Target, a lipocalin-like domain-containing protein from Brachyspira hampsonii: MLKKLLITSLLFTALFTLSCEKLKEAAGTVTGSVTGIESTYAGTWNLDLNNSASQLASSTITINNDGSMVFNYVVGKKNITFASSEILKIGNMYVATHKETVTSTSSSQEVKYSLNMTFNTTVTPNTVEVTYNEGNETDGTYYKGTFIKQ

Starting binder, a 93-residue minibinder: QQPISMEEIKDLIEDAIESAKNGSEDGKYAILKLIIKFADMILELKKEIKKLKKKKDDDETTTTTITTYATNIESLEQAAEQLAQLYQQLQQQ

The site spans the target's β-strands, nearby loops and helical N-terminal region. Binder helix 2 crosses target L88, V95, N116 and Y142, helix 3 meets target I90 and M93, and helix 1 lies against target L11 and L15. All structures and binding effects here are computed, not measured. Each design mutates the template, the best binder so far.

## Design 1

L43M/T71S/E77P/Q91V alters helices 2 and 3. Binder L43 packs against target E86 and L88, E77 hydrogen-bonds to target S33, and T71 and Q91 graze the target. With these mutations, predicted binding is greatly reduced, and the template stays. No reliable pose emerges, but proline, lacking a backbone NH, may disrupt helix 3.

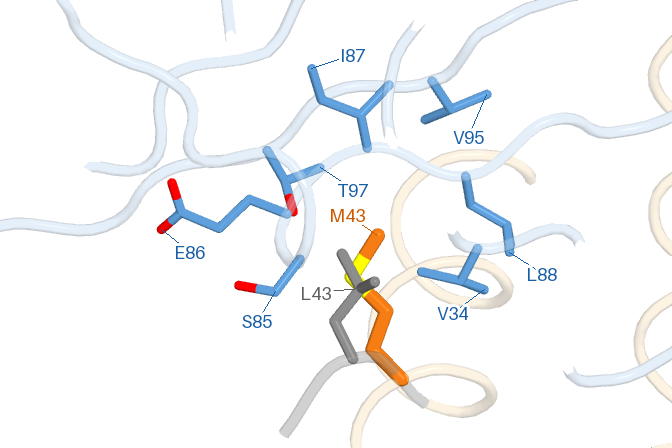
L43M near target E86, L88 and T97, with the old side chain gray, the new one orange and target residues blue. Each close-up shows one of several predicted models, with close polar atoms joined by dashes; only those that persist from model to model count as bonds in the text.

## Design 2

In I17T/Y29H/K46L/A70E, binder I17 starts against target K4 and I7, Y29 against target Y142, and K46 hydrogen-bonded to target S33; A70 has no steady partner. If tested, this design is expected to come out ahead, so it becomes the template.

H29 keeps the contact with target Y142, L46 only brushes the target, and binder K33 gains a hydrogen bond to the backbone of target E137. Helix 1 loses several contacts, suggesting that they are dispensable.

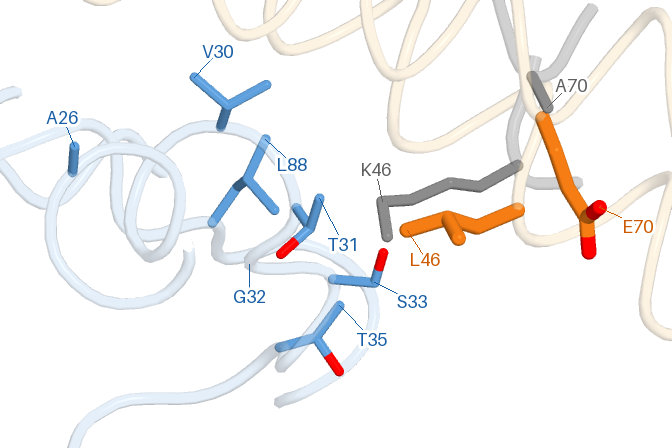
K46L and A70E with target V30, S33 and T35.

## Design 3

A39Q/D40V/A84F/Q91E replaces binder A39, which rests on target V95, and Q91, which hydrogen-bonds to target K144. D40 and A84 make only glancing contacts. The modelled grip is far looser, and the template is kept.

The pose shifts as Q39 reaches target E86 and T97 and F84 meets target M93. E91 forms a salt bridge with target K144, but bulk replacing the alanines may prevent close seating.

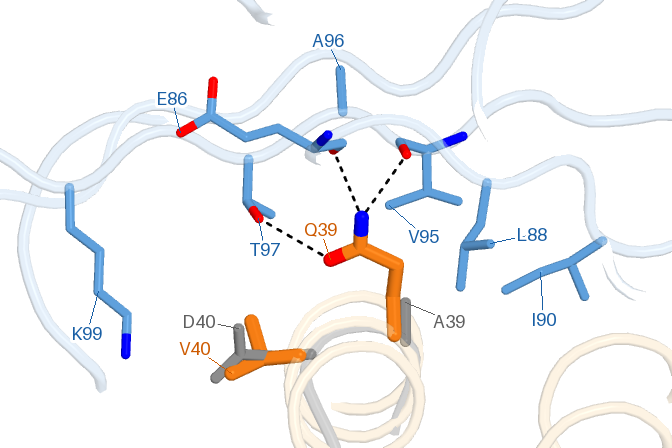
A39Q and D40V with target L88, V95 and T97.

## Design 4

L43G/A84P/Y87I changes binder L43, on target E86 and L88; A84, grazing target I90; and Y87, on target M93. This variant is predicted to perform far worse and is dropped.

G43 and I87 hardly reach their partners, although P84 contacts target M93. Lost packing probably contributes, and both glycine and proline tend to destabilize helices.

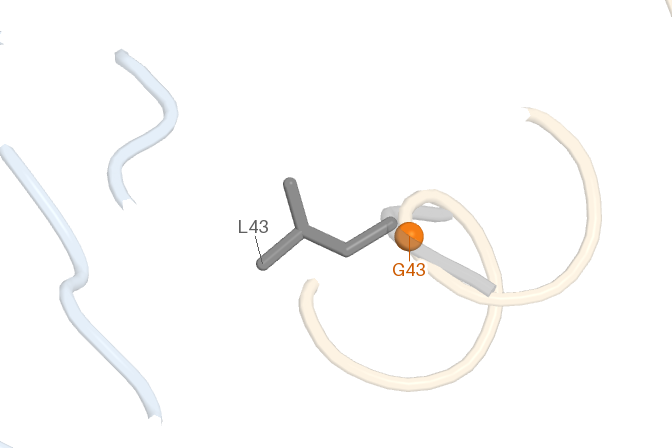
Close-up of L43G on the binder.

## Design 5

D40T/L43T/L46W/E77D again replaces binder L43, along with E77, now against target V30, and the lightly touching D40 and L46. Following these mutations, the binder is expected to bind much less tightly, so none is kept.

All the new side chains merely skim the target, even the large W46. Threonine is likely too short to cover target L88 as leucine does.

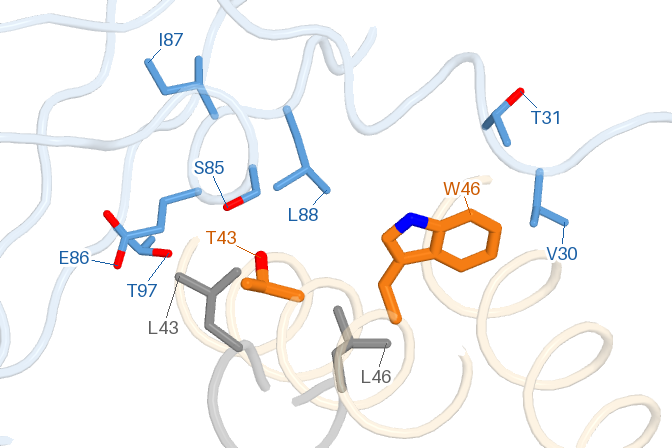
L43T and L46W with target V30, E86 and L88.

## Design 6

H29M/Q78Y/A80F/A84F adds aromatic rings to helix 3. Binder H29 lies on target Y142, A80 and more lightly A84 touch target I90, and Q78 has no steady partner. Predicted affinity falls sharply, leaving the template unchanged.

M29 retains target Y142, Y78 finds target L23, and the phenylalanines reach target V95 and M93. However, the pose moves and binder Q91 loses its hydrogen bond to target K144. The rings may wedge helix 3 out of place.

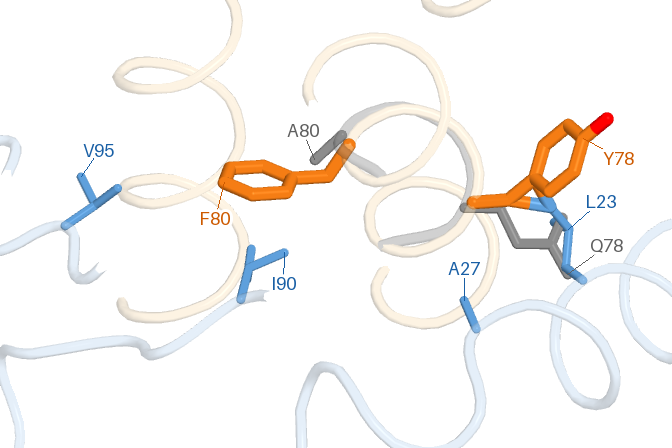
Q78Y and A80F with target L23, I90 and V95.

## Design 7

In I13V/D26A/K33R, only binder K33 starts with a steady partner, target E137, whose backbone it hydrogen-bonds. With these mutations, binding is predicted to be enhanced, and this becomes the template.

R33 keeps that bond, packs against target T138 and adds a hydrogen bond to target Y142. Arginine's guanidinium group can bridge separate acceptors, a plausible explanation, though V13 and A26 may also contribute.

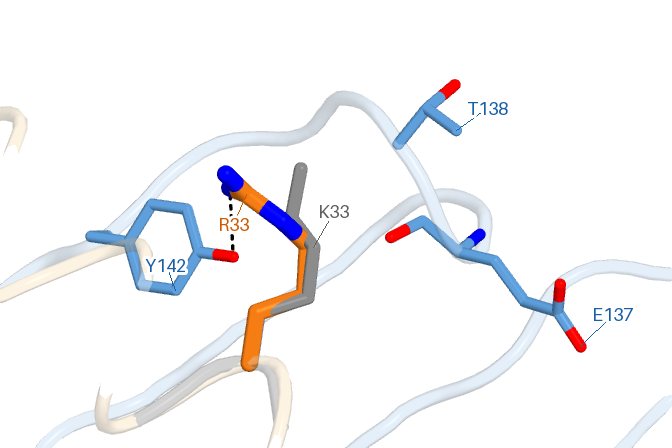
K33R with target E137, T138 and Y142.

## Design 8

I9M/T17L/L43Y/Q82I touches every helix. Binder L43 covers target E86 and L88, T17 and Q82 brush the target's N-terminal region, and I9 has no steady contact. If tested, this design should fall far behind, according to the prediction, and the template stands.

I82 packs on target L11, but Y43 makes little contact, the pose shifts, and binder R33 loses its bond to target Y142. A rigid ring may fit position 43 poorly.

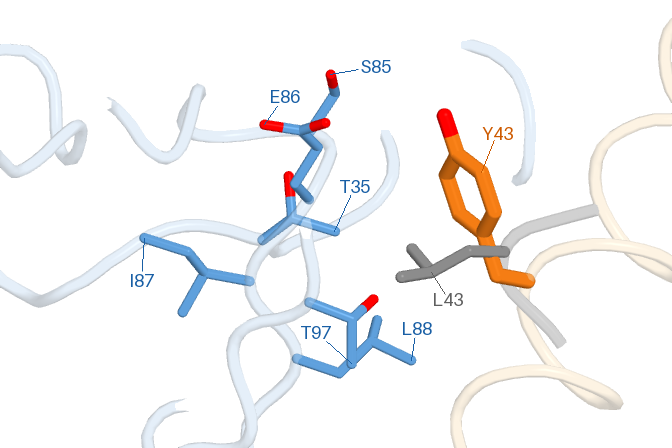
L43Y with target S85, E86 and L88.

## Design 9

I36E/L43K/K53W/E74W puts charges where binder I36 packs against target S114 and N116, and L43 against target E86 and L88. E74 touches target L23, while K53 has no steady partner. The computed grip is about as tight as before, so the template stays.

In a shifted pose, E36 hydrogen-bonds to target S114, N116 and Y142. K43 still packs on target L88 and bonds to target T97, and the tryptophans reach target V30 and L18. These gains may be offset by the cost of burying charges and by binder R33 releasing target E137.

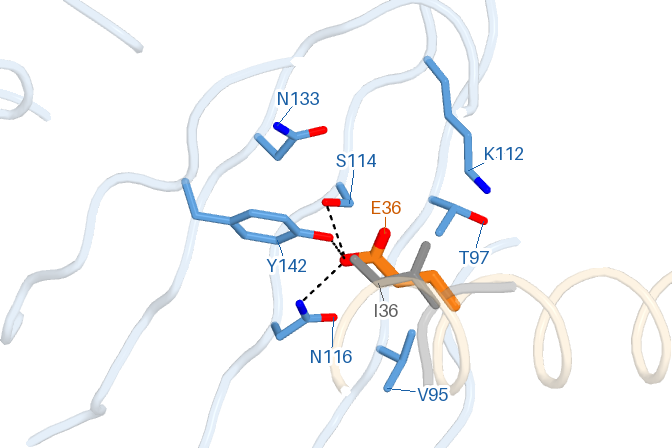
I36E with target S114, N116 and Y142.

## Design 10

E77Q/E81Q/A84V/Q91E reworks helix 3. Binder E81 packs on target I90, A84 grazes target I90 and M93, Q91 grazes target K144, and E77 has no steady contact. This variant is predicted to perform better and becomes the template.

Q77 hydrogen-bonds to target S33, Q81 stays on target I90, and E91 forms a salt bridge with target K144. V84 packs against target I90 and M93, seemingly filling space without phenylalanine's bulk. Q91E also appears in design 3, so that salt bridge alone guarantees nothing.

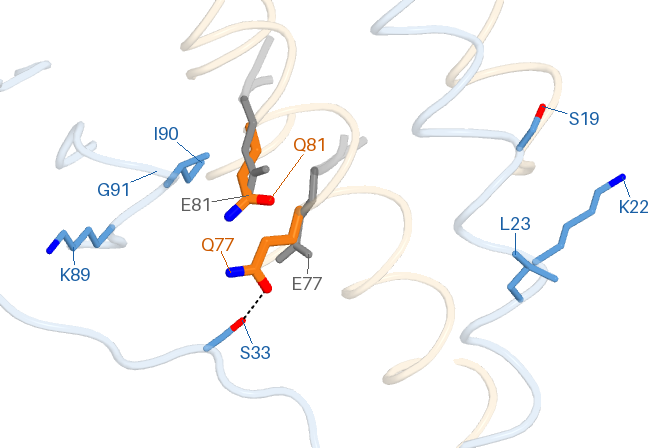
E77Q and E81Q with target S33, I90 and G91.

## Design 11

A39G/I42M/E91Y alters binder A39 on target V95, I42 on target L88, and E91, paired with target K144. Following these mutations, binding is expected to be less tight, and they are discarded.

M42 extends to target I90, but G39 loses target V95, and Y91 touches target K144 without complementing its charge. Either loss could matter.

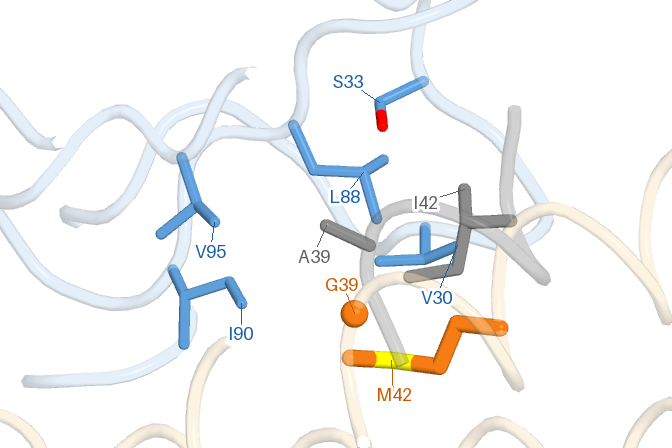
I42M and A39G with target L88, I90 and V95.

## Design 12

In E74I/Q77Y/L86I, binder E74 starts by brushing target T29 and T31, Q77 hydrogen-bonds to target S33, and L86 has no steady partner. Predicted affinity is roughly retained, and the template is unchanged.

Y77 preserves the bond to target S33 and adds packing on target V30 and I90, while I74 meets target L23. The pose shifts and binder L43 leaves target L88, perhaps cancelling the gains.

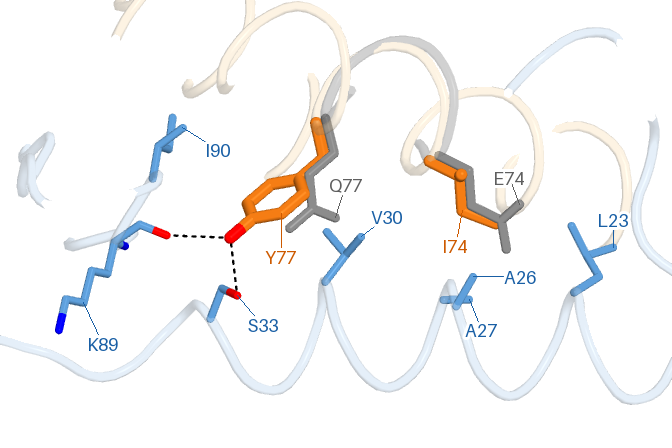
Q77Y and E74I with target L23, V30, S33 and I90.

## Design 13

L32Y/A39L/E70I/A79P replaces binder L32, nestled against target N116, T131 and Y142; A39, on target V95; E70, on target V30; and A79, without a steady contact. With these mutations, modelled binding is greatly reduced, so the template stays.

Y32 hydrogen-bonds to target S114 and L39 spreads across the strands, yet the pose moves and binder I36, D40 and L43 all lose contacts. Crowding is a likely cause, and P79 may distort helix 3.

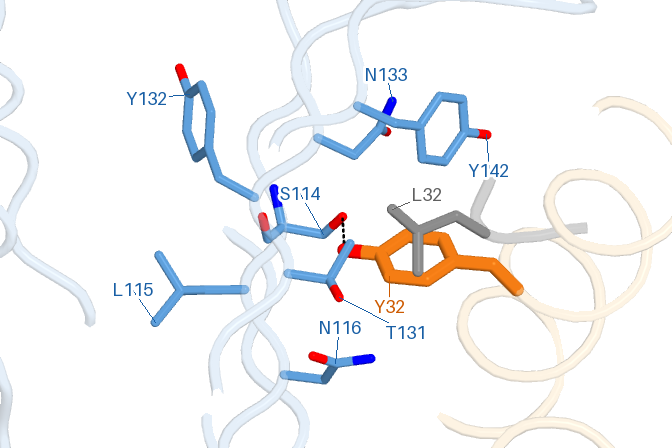
L32Y with target S114, N116, T131 and Y142.

## Design 14

I73F/A80I/Q81L/V84T centers on target I90, which binder A80, Q81 and V84 all contact; I73 grazes target S33. If tested, this design is expected to trail the template, and it is set aside.

F73 reaches target T31 and I80 stays on target I90, but L81 barely engages and binder Y87 loses target M93. T84 keeps valine's contacts, though its hydroxyl may suit this nonpolar patch less well.

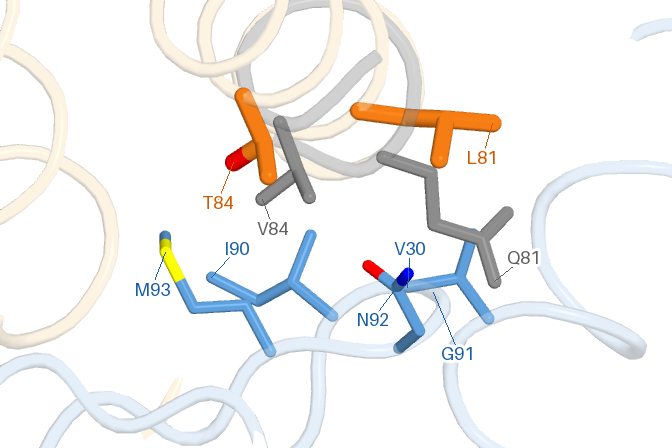
V84T and Q81L with target I90, G91 and M93.

## Design 15

E14L/L32S/S75R/Q88E changes binder L32, on target N116, T131 and Y142, and Q88, hydrogen-bonded to target N92. E14 and S75 lack steady partners. The predicted grip is looser, and the template is kept.

S32 hydrogen-bonds to target N116 but gives up leucine's packing, probably a poor exchange. E88 also loses the bond to target N92.

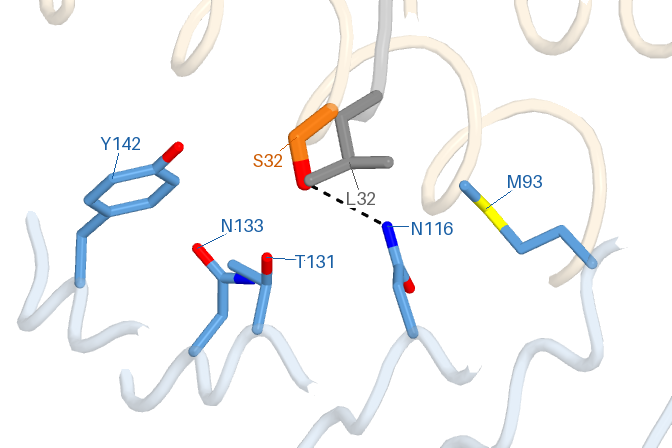
L32S with target N116, T131 and Y142.

## Design 16

In K10E/I36T/A79L/E91I, binder I36 starts on target S114 and N116, and E91 pairs with target K144; K10 and A79 make little or no contact. This variant is predicted to perform worse and is not kept.

The pose shifts, with T36 touching target V95 and hydrogen-bonding to target N116. Since design 9 tolerates a polar residue at 36, the salt bridge lost with I91 may matter more, though neither mutation is tested alone.

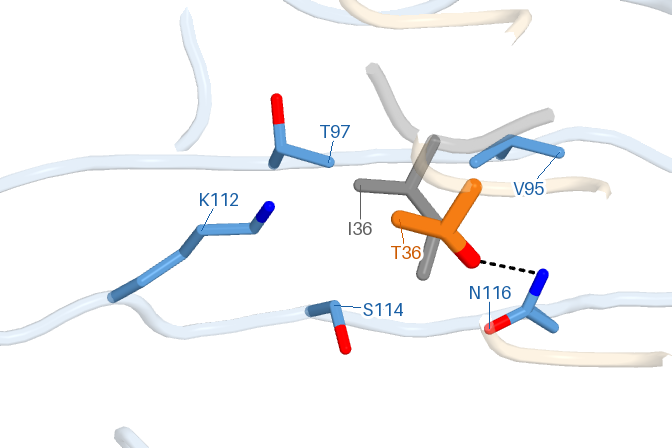
I36T with target V95, S114 and N116.

## What the target wants

The best binder is design 10, which also carries the mutations of designs 2 and 7. Its interface is modelled with confidence, and it is predicted to bind far better than the start.

Final binder: QQPISMEEIKDLVEDATESAKNGSEAGKHAILRLIIKFADMILELLKEIKKLKKKKDDDETTTTTITTYETNIESLQQAAQQLVQLYQQLEQQ

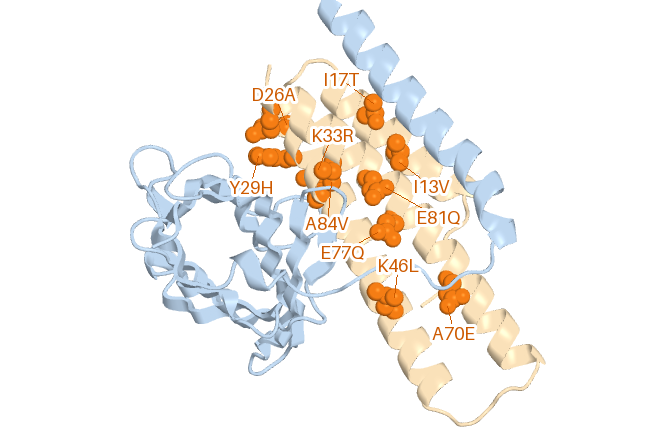
The final complex, with the target pale blue, the binder pale orange and side chains that differ from the start as orange spheres.

Mutations always come in groups, so individual preferences remain inferences. On binder helix 2, the predictions favor leucine at 32 against target N116, T131 and Y142, alanine at 39 against target V95, and aliphatic side chains at 42 and 43 over target L88. Isoleucine suits 36, although glutamate there with lysine at 43 is tolerated. On helix 3, they favor small nonpolar residues, A80 and V84, against target I90, with Y87 on target M93.

Around this core, the predictions favor matched polar partners: binder R33 with target E137 and Y142, D40 with target K99, Q77 with target S33, Q88 with target N92, and E91 with target K144. They disfavor proline or glycine in these helices, bulk at 39, 80 and 84, and shrinking 32 or 43. Extra contacts seem to offer little when they displace the binder from its pose.